Side-chain requirements of a nanobody against a GIY-YIG domain-containing protein

A site that mixes hydrocarbon, charge and exposed backbone asks a binder to cover nonpolar surface without leaving polar groups unpaired. The GIY-YIG domain-containing protein of a Puniceicoccaceae bacterium presented this problem, with leucines and other hydrophobic residues lying among glutamates and an arginine across strands, helices and a C-terminal loop. All complexes described here were modelled, and the binding outcomes were predicted from those models rather than measured.

Target sequence: MSSYSQSGTWSVYIIRCADSTLYTGISTNVTRRFEEHTSSSPRSAKYLRGRTPLELIYAKEIGTQSEATIEERRIKALTKAQKLNLVAELS

Starting nanobody: QVQLQESGGGLVQPGGSLRLSCTASESVISVLRMGWYRQISGKERELVARIIPVLSRIDYSDSVKGRFTITRDNTKNTVYLQMNSLKRGDTAVYYCNARAIIGNPTEEIWGQGTQVTVSS

Modelled complex:
């Protein structure tokens, strides 16, 4: 049981694929979700299949699912360069 | 539990060289940035050098540019600081610092520090 997780607390994350494309998602457990993406399991995102190896480059706790969905949409609208700047500004 | 293991400090004459190393424990999933800060006695801690791997970006403070080089070994979660042409003004405690994804949200981790003394 993670001391940092609350029921319903959502994070946004970014994965860099082997072809250098970036994937944005949300989850209540980014570590588990990333492990699902790196496996050959049916739970992995279709976009990420065949784009291994994957690298988790960004994770940030947001709050409610609604709030995280809004942030996910905002990040998906950014250019690749702007997404990479989020990584550089992590603190 | 994530820890940074530092080594390589010591006493050296002006003009000499030292190489610091810092290794993050194997529990780290992804290193977002890693590098070195220093605290000169009587002053605030200041950036020396850091690597942001996804951007292939390295930042140096102006005071060390051309003399210090930071490098990274991806396979070992290790960074090195090669310090050449050392000056008395480089005397400080050098702290490794990392921002990483571990098993929880991102964490900022500091080493315990290593003393570098430049003295004749």
């Amino acid at each position: 049981m993670s001391s940092y997780s609350q029921s319903g607390t959502w994070s946004v994350y970014i994965i860099r694929c082997a072809d250098s494309t970036l994937y944005t998602g949300i989850s209540t457990n980014v570590t588990r979700r990333f492990e699902e993406h790196t496996s050959s399991s049916p739970r992995s995102a279709k976009y990420l299949r065949g784009r291994t190896p994957l690298e988790l480059i960004y994770a940030k706790e947001i709050g409610t699912q609604s709030e995280a969905t809004i942030e996910e949409r905002r990040i998906k609208a950014l250019t690749k360069a702007q997404k990479l700047n989020l990584v550089a500004e992590l603190s | 539990q994530v820890q940074l293991q530092e080594s390589g400090g010591g006493l050296v004459q002006p003009g000499g060289s030292l190489r610091l190393s810092c290794t993050a424990s194997e529990s780290v999933i992804s290193v977002l940035r890693m590098g070195w800060y220093r605290q000169i006695s009587g002053k605030e801690r200041e950036l020396v050098a850091r690597i942001i791997p996804v951007l292939s970006r390295i930042d140096y403070s102006d005071s060390v540019k051309g003399r210090f080089t930071i490098t990274r070994d991806n396979t070992k979660n290790t960074v090195y600081l090669q310090m050449n042409s050392l000056k008395r003004g480089d005397t400080a405690v050098y702290y490794c610092n990392a921002r990483a994804i571990i098993g929880n949200p991102t964490e900022e981790i500091w080493g315990q520090g290593t003393q570098v003394t430049v003295s004749s």

Residues were numbered sequentially along each chain, without an antibody scheme. Initially, the binder's CDR1 met target residues Thr31, Phe34, Leu56, Ile57 and Leu90. CDR2 reached the target's Arg16, Ile57 and the helix bearing Leu84, Val87 and Ala88, while CDR3 touched its Leu56, Ala59, Glu61 and Ser91.

1. The mutation R99N shortened a CDR3 arginine that rested against the target's Ser91. Predicted affinity was essentially unchanged, so the starting design remained the current lead. The asparagine only grazed target Leu90 and Ser91, but binder Arg33 now met Leu90 and binder Thr106 hydrogen-bonded to the backbone of target Ala59, perhaps offsetting the loss.

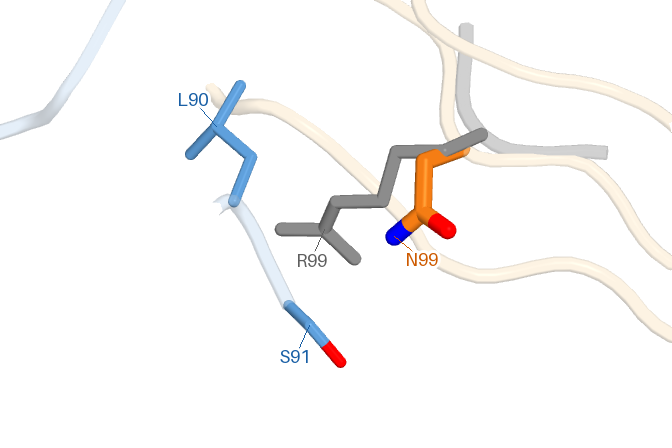
R99N beside Leu90 and Ser91, with the old side chain gray, the new one orange and target residues blue. Throughout, dashed lines are the polar contacts of just the one model drawn; the discussion ignores those that don't recur across predictions.

2. T106I replaced a CDR3 threonine that made only glancing contact with target Ala59. The candidate was about level with the current lead by the score and was not retained. Isoleucine lay against target Ala59 and Leu90, but this added nonpolar contact apparently brought no net benefit.

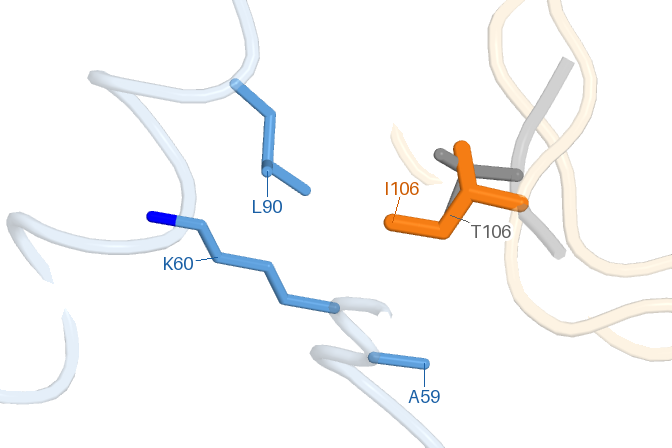
T106I with target Ala59, Lys60 and Leu90.

3. L55E placed a carboxylate in CDR2, where leucine had covered the target's helical Leu84 and Ala88. It was expected to reduce affinity and was discarded. No reliable binding geometry emerged, plausibly because a charge is costly to desolvate against hydrocarbon.

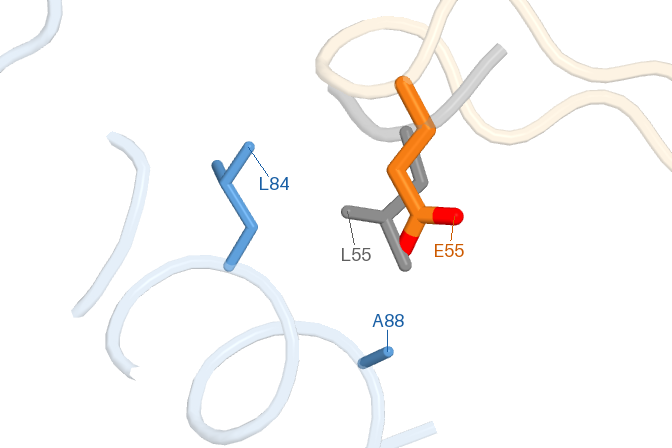
L55E with target Leu84 and Ala88.

4. V54K+I101R made two aliphatic residues basic. Binder Val54 had touched target Arg16, Ile57 and Val87, its backbone hydrogen-bonding to Arg16, while binder Ile101 had touched target Leu56 and Ala59. The pair was inferior by the score and was dropped. The complex was too uncertain to interpret, although either charge may have been ill suited to these largely nonpolar surroundings.

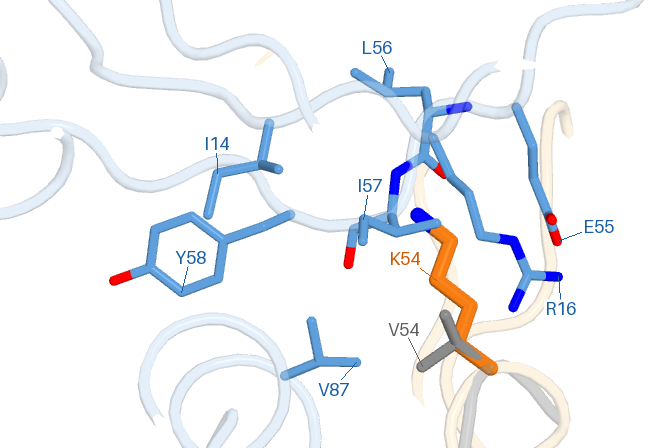
V54K, overlaid on the earlier pose, near target Arg16, Ile57 and Val87.

5. In S30D+N104P, the CDR1 serine had contacted target Leu56 and hydrogen-bonded to its backbone, whereas the CDR3 asparagine had no stable partner. The mutations were expected to reduce affinity, and the current lead stood. The binder could not be placed with confidence. Aspartate's inability to donate a side-chain hydrogen bond and proline's constraint on the loop were both possible causes.

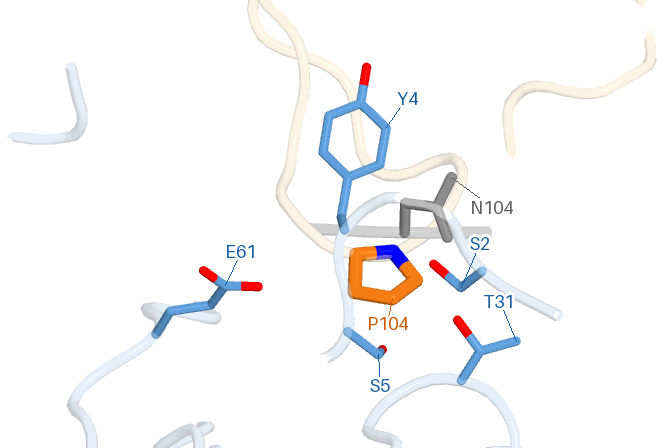
N104P, overlaid on the earlier pose, with target residues including Tyr4, Thr31 and Glu61.

6. N104M+P105K changed the same unengaged asparagine and the adjacent proline, which lay against target Glu61. The candidate was superior by the score and became the current lead. Binder Met104 settled against target Thr31, Phe34 and Leu56, and binder Lys105 formed a salt bridge with Glu61. The nanobody shifted, bringing its Leu32 to target Val87, its Arg99 to target Glu89, and its Arg33 into a hydrogen bond with the backbone of target Ala88. Meanwhile its Ile29 left Thr31 and Phe34, and its Val54 lost the bond to target Arg16. Both hydrophobic coverage and charge pairing may have helped, but their contributions were not separated.

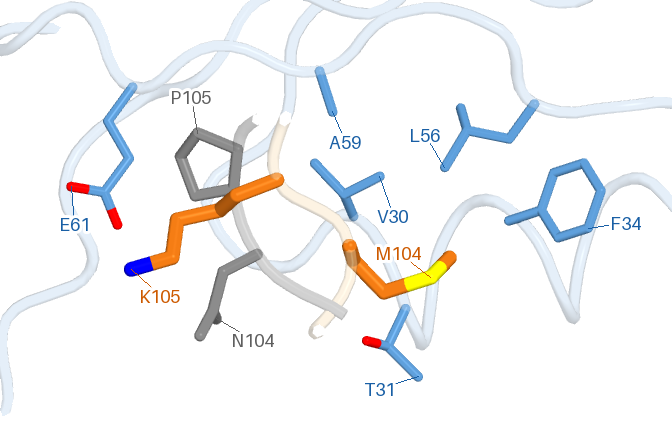
N104M+P105K near target Thr31, Phe34, Leu56 and Glu61, with the old binder overlaid on the new pose.

7. R57Y introduced an aromatic ring at a CDR2 position lacking persistent target contact. It was expected to reduce affinity greatly and was rejected. Modelling yielded no dependable complex, and the contacts did not explain the loss.

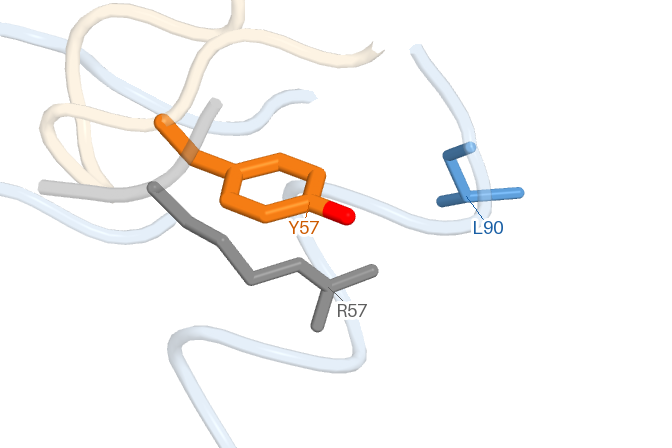
R57Y with target Leu90.

8. E108R reversed the charge of a CDR3 residue that had no regular partner on the target. This candidate was far inferior by the score, leaving the current lead in place. Its orientation was unresolved, so no particular contact could account for the result.

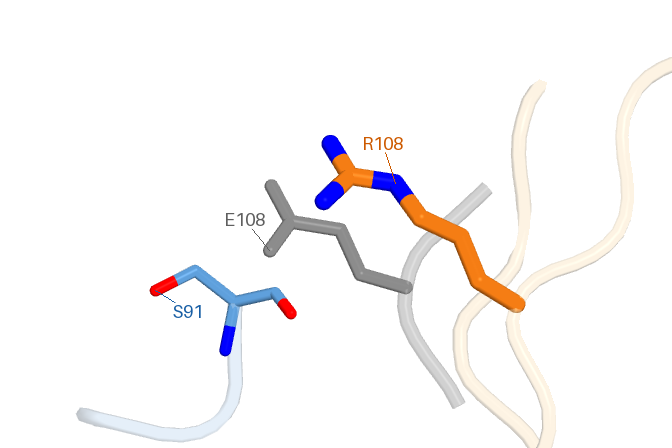
E108R with target Ser91.

9. S56G+R99Y altered an unengaged CDR2 serine and the arginine lying against target Glu89. The combination was expected to reduce affinity and was set aside. The glycine remained unengaged, while the tyrosine met target Leu90 and Ser91 in a shifted pose. Binder Ile29, Leu32 and Val54 gained contact with target Thr31, Leu90 and Ile57, respectively, but binder Met104 lost target Thr31, Phe34 and Leu56. That loss may have outweighed the gains.

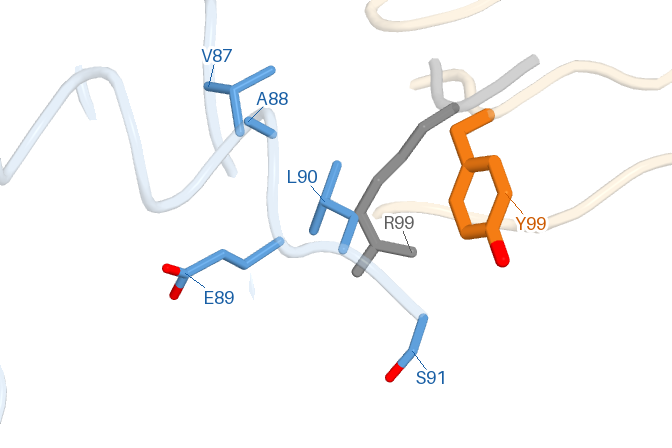
R99Y beside the target segment from Val87 to Ser91.

10. R33N+R99S removed two binder arginines, the first hydrogen-bonded to the target backbone at Ala88 and Glu89, the second resting on Glu89. By the score, the candidate was markedly inferior and was not kept. No convincing arrangement was found; the shorter, neutral side chains probably could not reach the same partners, though neither was tested alone in this background.

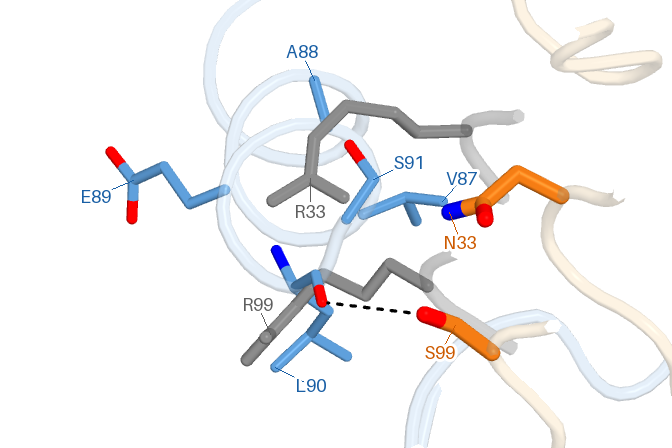
R33N+R99S with target residues Val87 through Ser91.

11. L32N+T106S changed a CDR1 leucine touching target Ile57 and Val87, and a threonine now bonded through both main chain and side chain to the backbone of target Ala59. The pair was expected to enhance affinity greatly and gave the new current lead. Binder Asn32 hydrogen-bonded to the Ile57 backbone while still touching Val87, binder Ser106 preserved both Ala59 bonds, and binder Ser30 gained packing against target Glu55. Satisfying a polar group on the strand was a plausible source of the improvement.

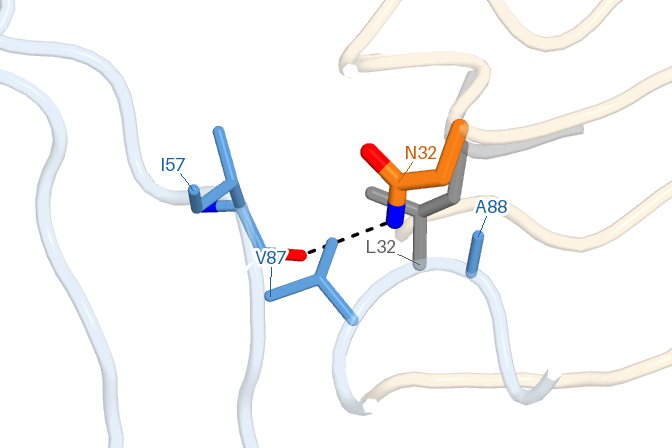
L32N with target Ile57, Val87 and Ala88.

12. N32L restored leucine in place of the asparagine that bonded to target Ile57 and touched Val87, leaving binder Ser106 intact. The reversion was far inferior by the score, so asparagine stayed. Leucine only brushed those two target residues, and binder Ser30 lost its hydrogen bond and packing with target Glu55. This comparison identified Asn32 as a major contributor to the preceding gain, perhaps through positioning CDR1 along the strand.

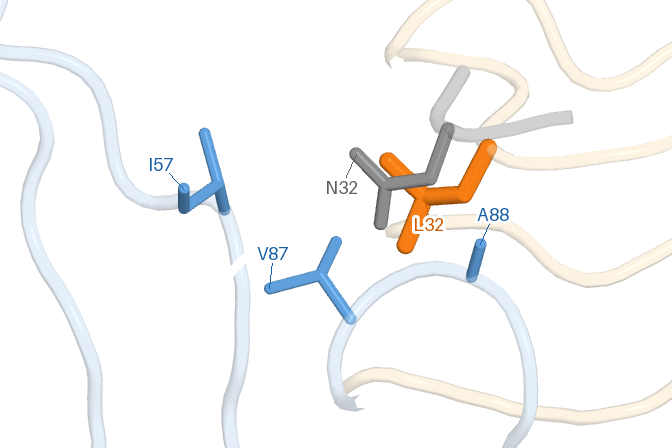
N32L with target Ile57, Val87 and Ala88.

13. I101L+S106K exchanged an isoleucine spanning target Leu56, Ile57 and Tyr58, together with the serine bonded to target Ala59. These mutations were expected to reduce affinity sharply and were abandoned. The model was inconclusive about placement. Lysine lacked the small hydroxyl group and leucine branched differently, so either could have spoiled the fit to the strand.

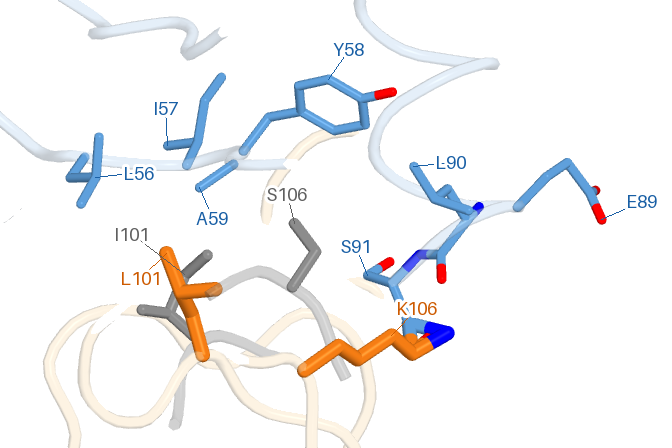
I101L+S106K with target Leu56 through Ala59 and Glu89 through Ser91.

14. S30H enlarged a serine that hydrogen-bonded to target Glu55 and the backbone of target Leu56. It was inferior by the score and was not adopted. Histidine leaned against target Glu55 and Ile57 but made neither bond, suggesting that a well-placed hydroxyl mattered more than additional surface.

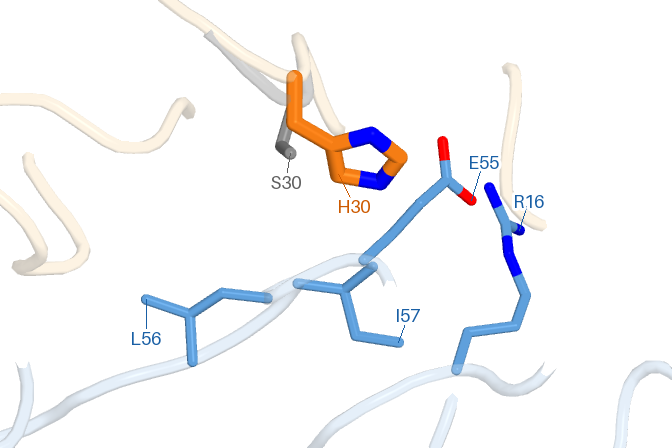
S30H with target Arg16, Glu55, Leu56 and Ile57.

15. I52Y+L55F made two CDR2 residues aromatic; they had contacted target Leu90 and Leu84, respectively. The change was expected to reduce affinity substantially, and the current lead was kept. No trustworthy pose resulted, possibly because one or both rings were too bulky for sites that had accommodated aliphatic chains.

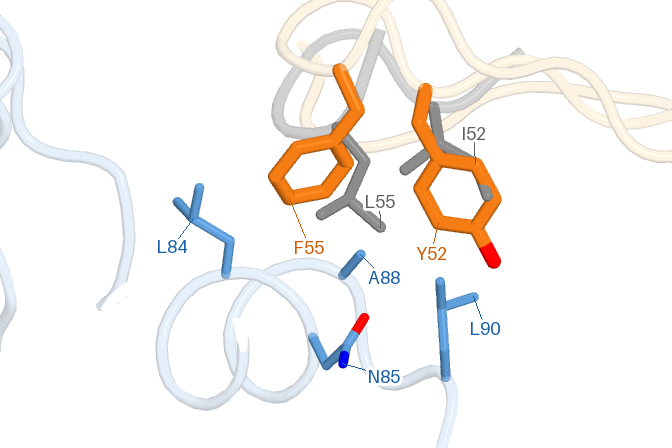
I52Y+L55F, overlaid on the earlier pose, with target Leu84, Asn85, Ala88 and Leu90.

16. E108R was applied again, now in the binder carrying Asn32 and Ser106, where the glutamate still lacked a steady target contact. It was expected to enhance affinity, and the candidate became the current lead. Binder Arg108 and Arg33 both gained salt bridges to target Glu89, while binder Asn32 reached target Ala88 and binder Val54 reached target Leu84. The contrast with candidate 8 suggested that the intervening mutations had seated the binder so that the added charge could be used.

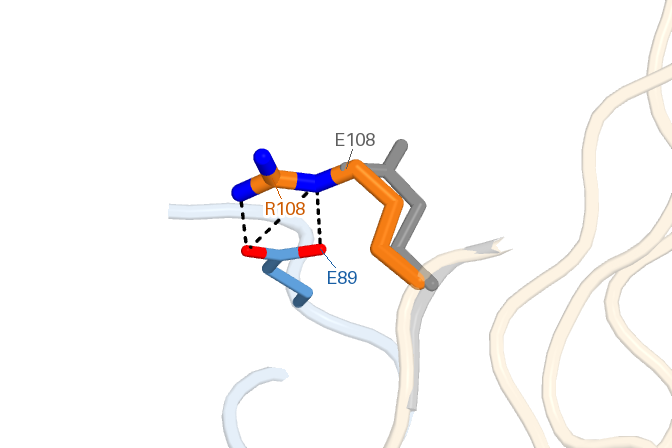
E108R with target Glu89.

17. R33G+R99E replaced two arginines that each formed a salt bridge with target Glu89 and also engaged target Ala88. The candidate was greatly inferior by the score and was discarded. Its binding mode remained undefined. Removing two positive charges and adding a negative one probably undermined pairing with Glu89, although the individual effects were unknown.

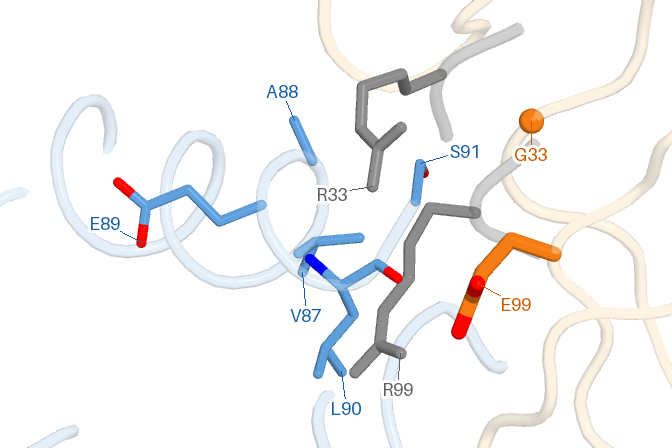
R33G+R99E with target residues Val87 through Ser91.

18. S30N+R50L altered the serine bonded to target Glu55 and Leu56, and a CDR2 arginine that only skimmed target Leu90. The pair was expected to reduce affinity severely and was not carried forward. No credible complex was obtained. Asparagine may have disrupted the serine's bonding geometry, but a structural role for the arginine could not be excluded.

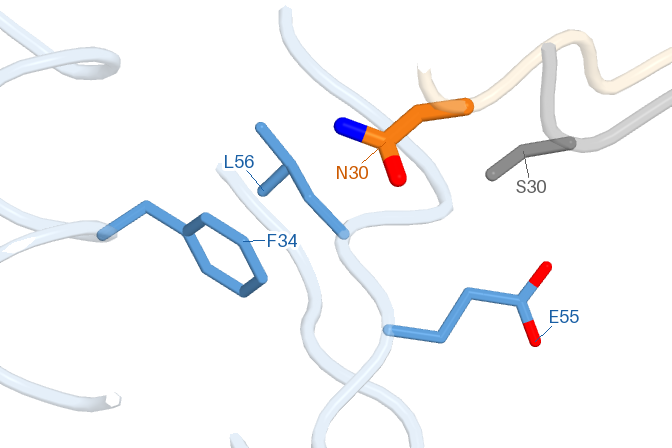
S30N with target Phe34, Glu55 and Leu56.

19. R50F+S106V substituted the same peripheral arginine and the serine paired with target Ala59. It was far inferior by the score, and the current lead was unchanged. The binder's position was again uncertain. Valine could not supply the side-chain hydrogen bond, which may have mattered more here than in the starting pose that tolerated isoleucine, but phenylalanine could equally have been responsible.

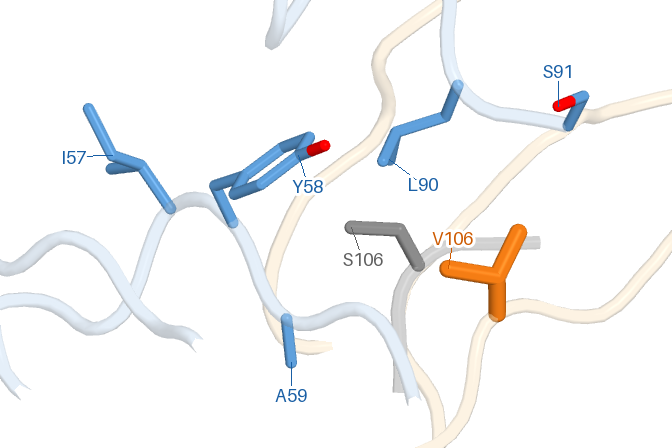
S106V with target Ile57, Tyr58, Ala59, Leu90 and Ser91.

The best design overall was candidate 16, carrying L32N+N104M+P105K+T106S+E108R. It was far superior to the starting nanobody by the score, and its interface was predicted with confidence.

Final sequence: QVQLQESGGGLVQPGGSLRLSCTASESVISVNRMGWYRQISGKERELVARIIPVLSRIDYSDSVKGRFTITRDNTKNTVYLQMNSLKRGDTAVYYCNARAIIGMKSERIWGQGTQVTVSS

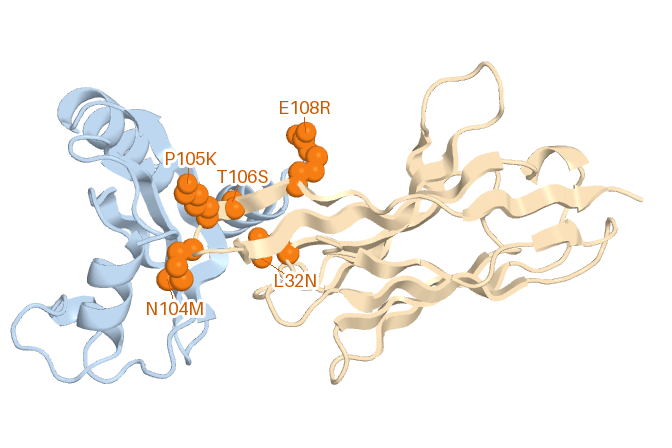
The final complex, with the target pale blue, the binder pale orange and side chains differing from the start as orange spheres.

Along the target strand from Glu55 to Ala59, the predictions favored small polar residues: serine at binder positions 30 and 106, and asparagine at 32. The preferences at 30 and 32 were supported by single mutations, although in the final model Asn32 lay against target Val87 and Ala88 and its earlier backbone bond was not evident. Nonpolar coverage came from binder Ile101 on the strand, Met104 on the target's Thr31, Phe34 and Leu56, and the aliphatic binder residues Ile52, Val54 and Leu55 around target Leu90 and Leu84. Basic side chains matched two target glutamates, with binder Lys105 facing Glu61 and binder Arg33, Arg99 and Arg108 surrounding Glu89; Arg108 was favored only once Asn32 and Ser106 were present.

In the binder, the predictions disfavored a carboxylate at 55, histidine at 30, a return to leucine at 32 and tyrosine in place of Arg57. Less directly, paired mutations argued against adding positive charges at 54 and 101, placing aromatic rings at 52 and 55, replacing Arg50, losing the hydroxyl at 106 once it was bonded, or removing the arginines that faced the target's Glu89.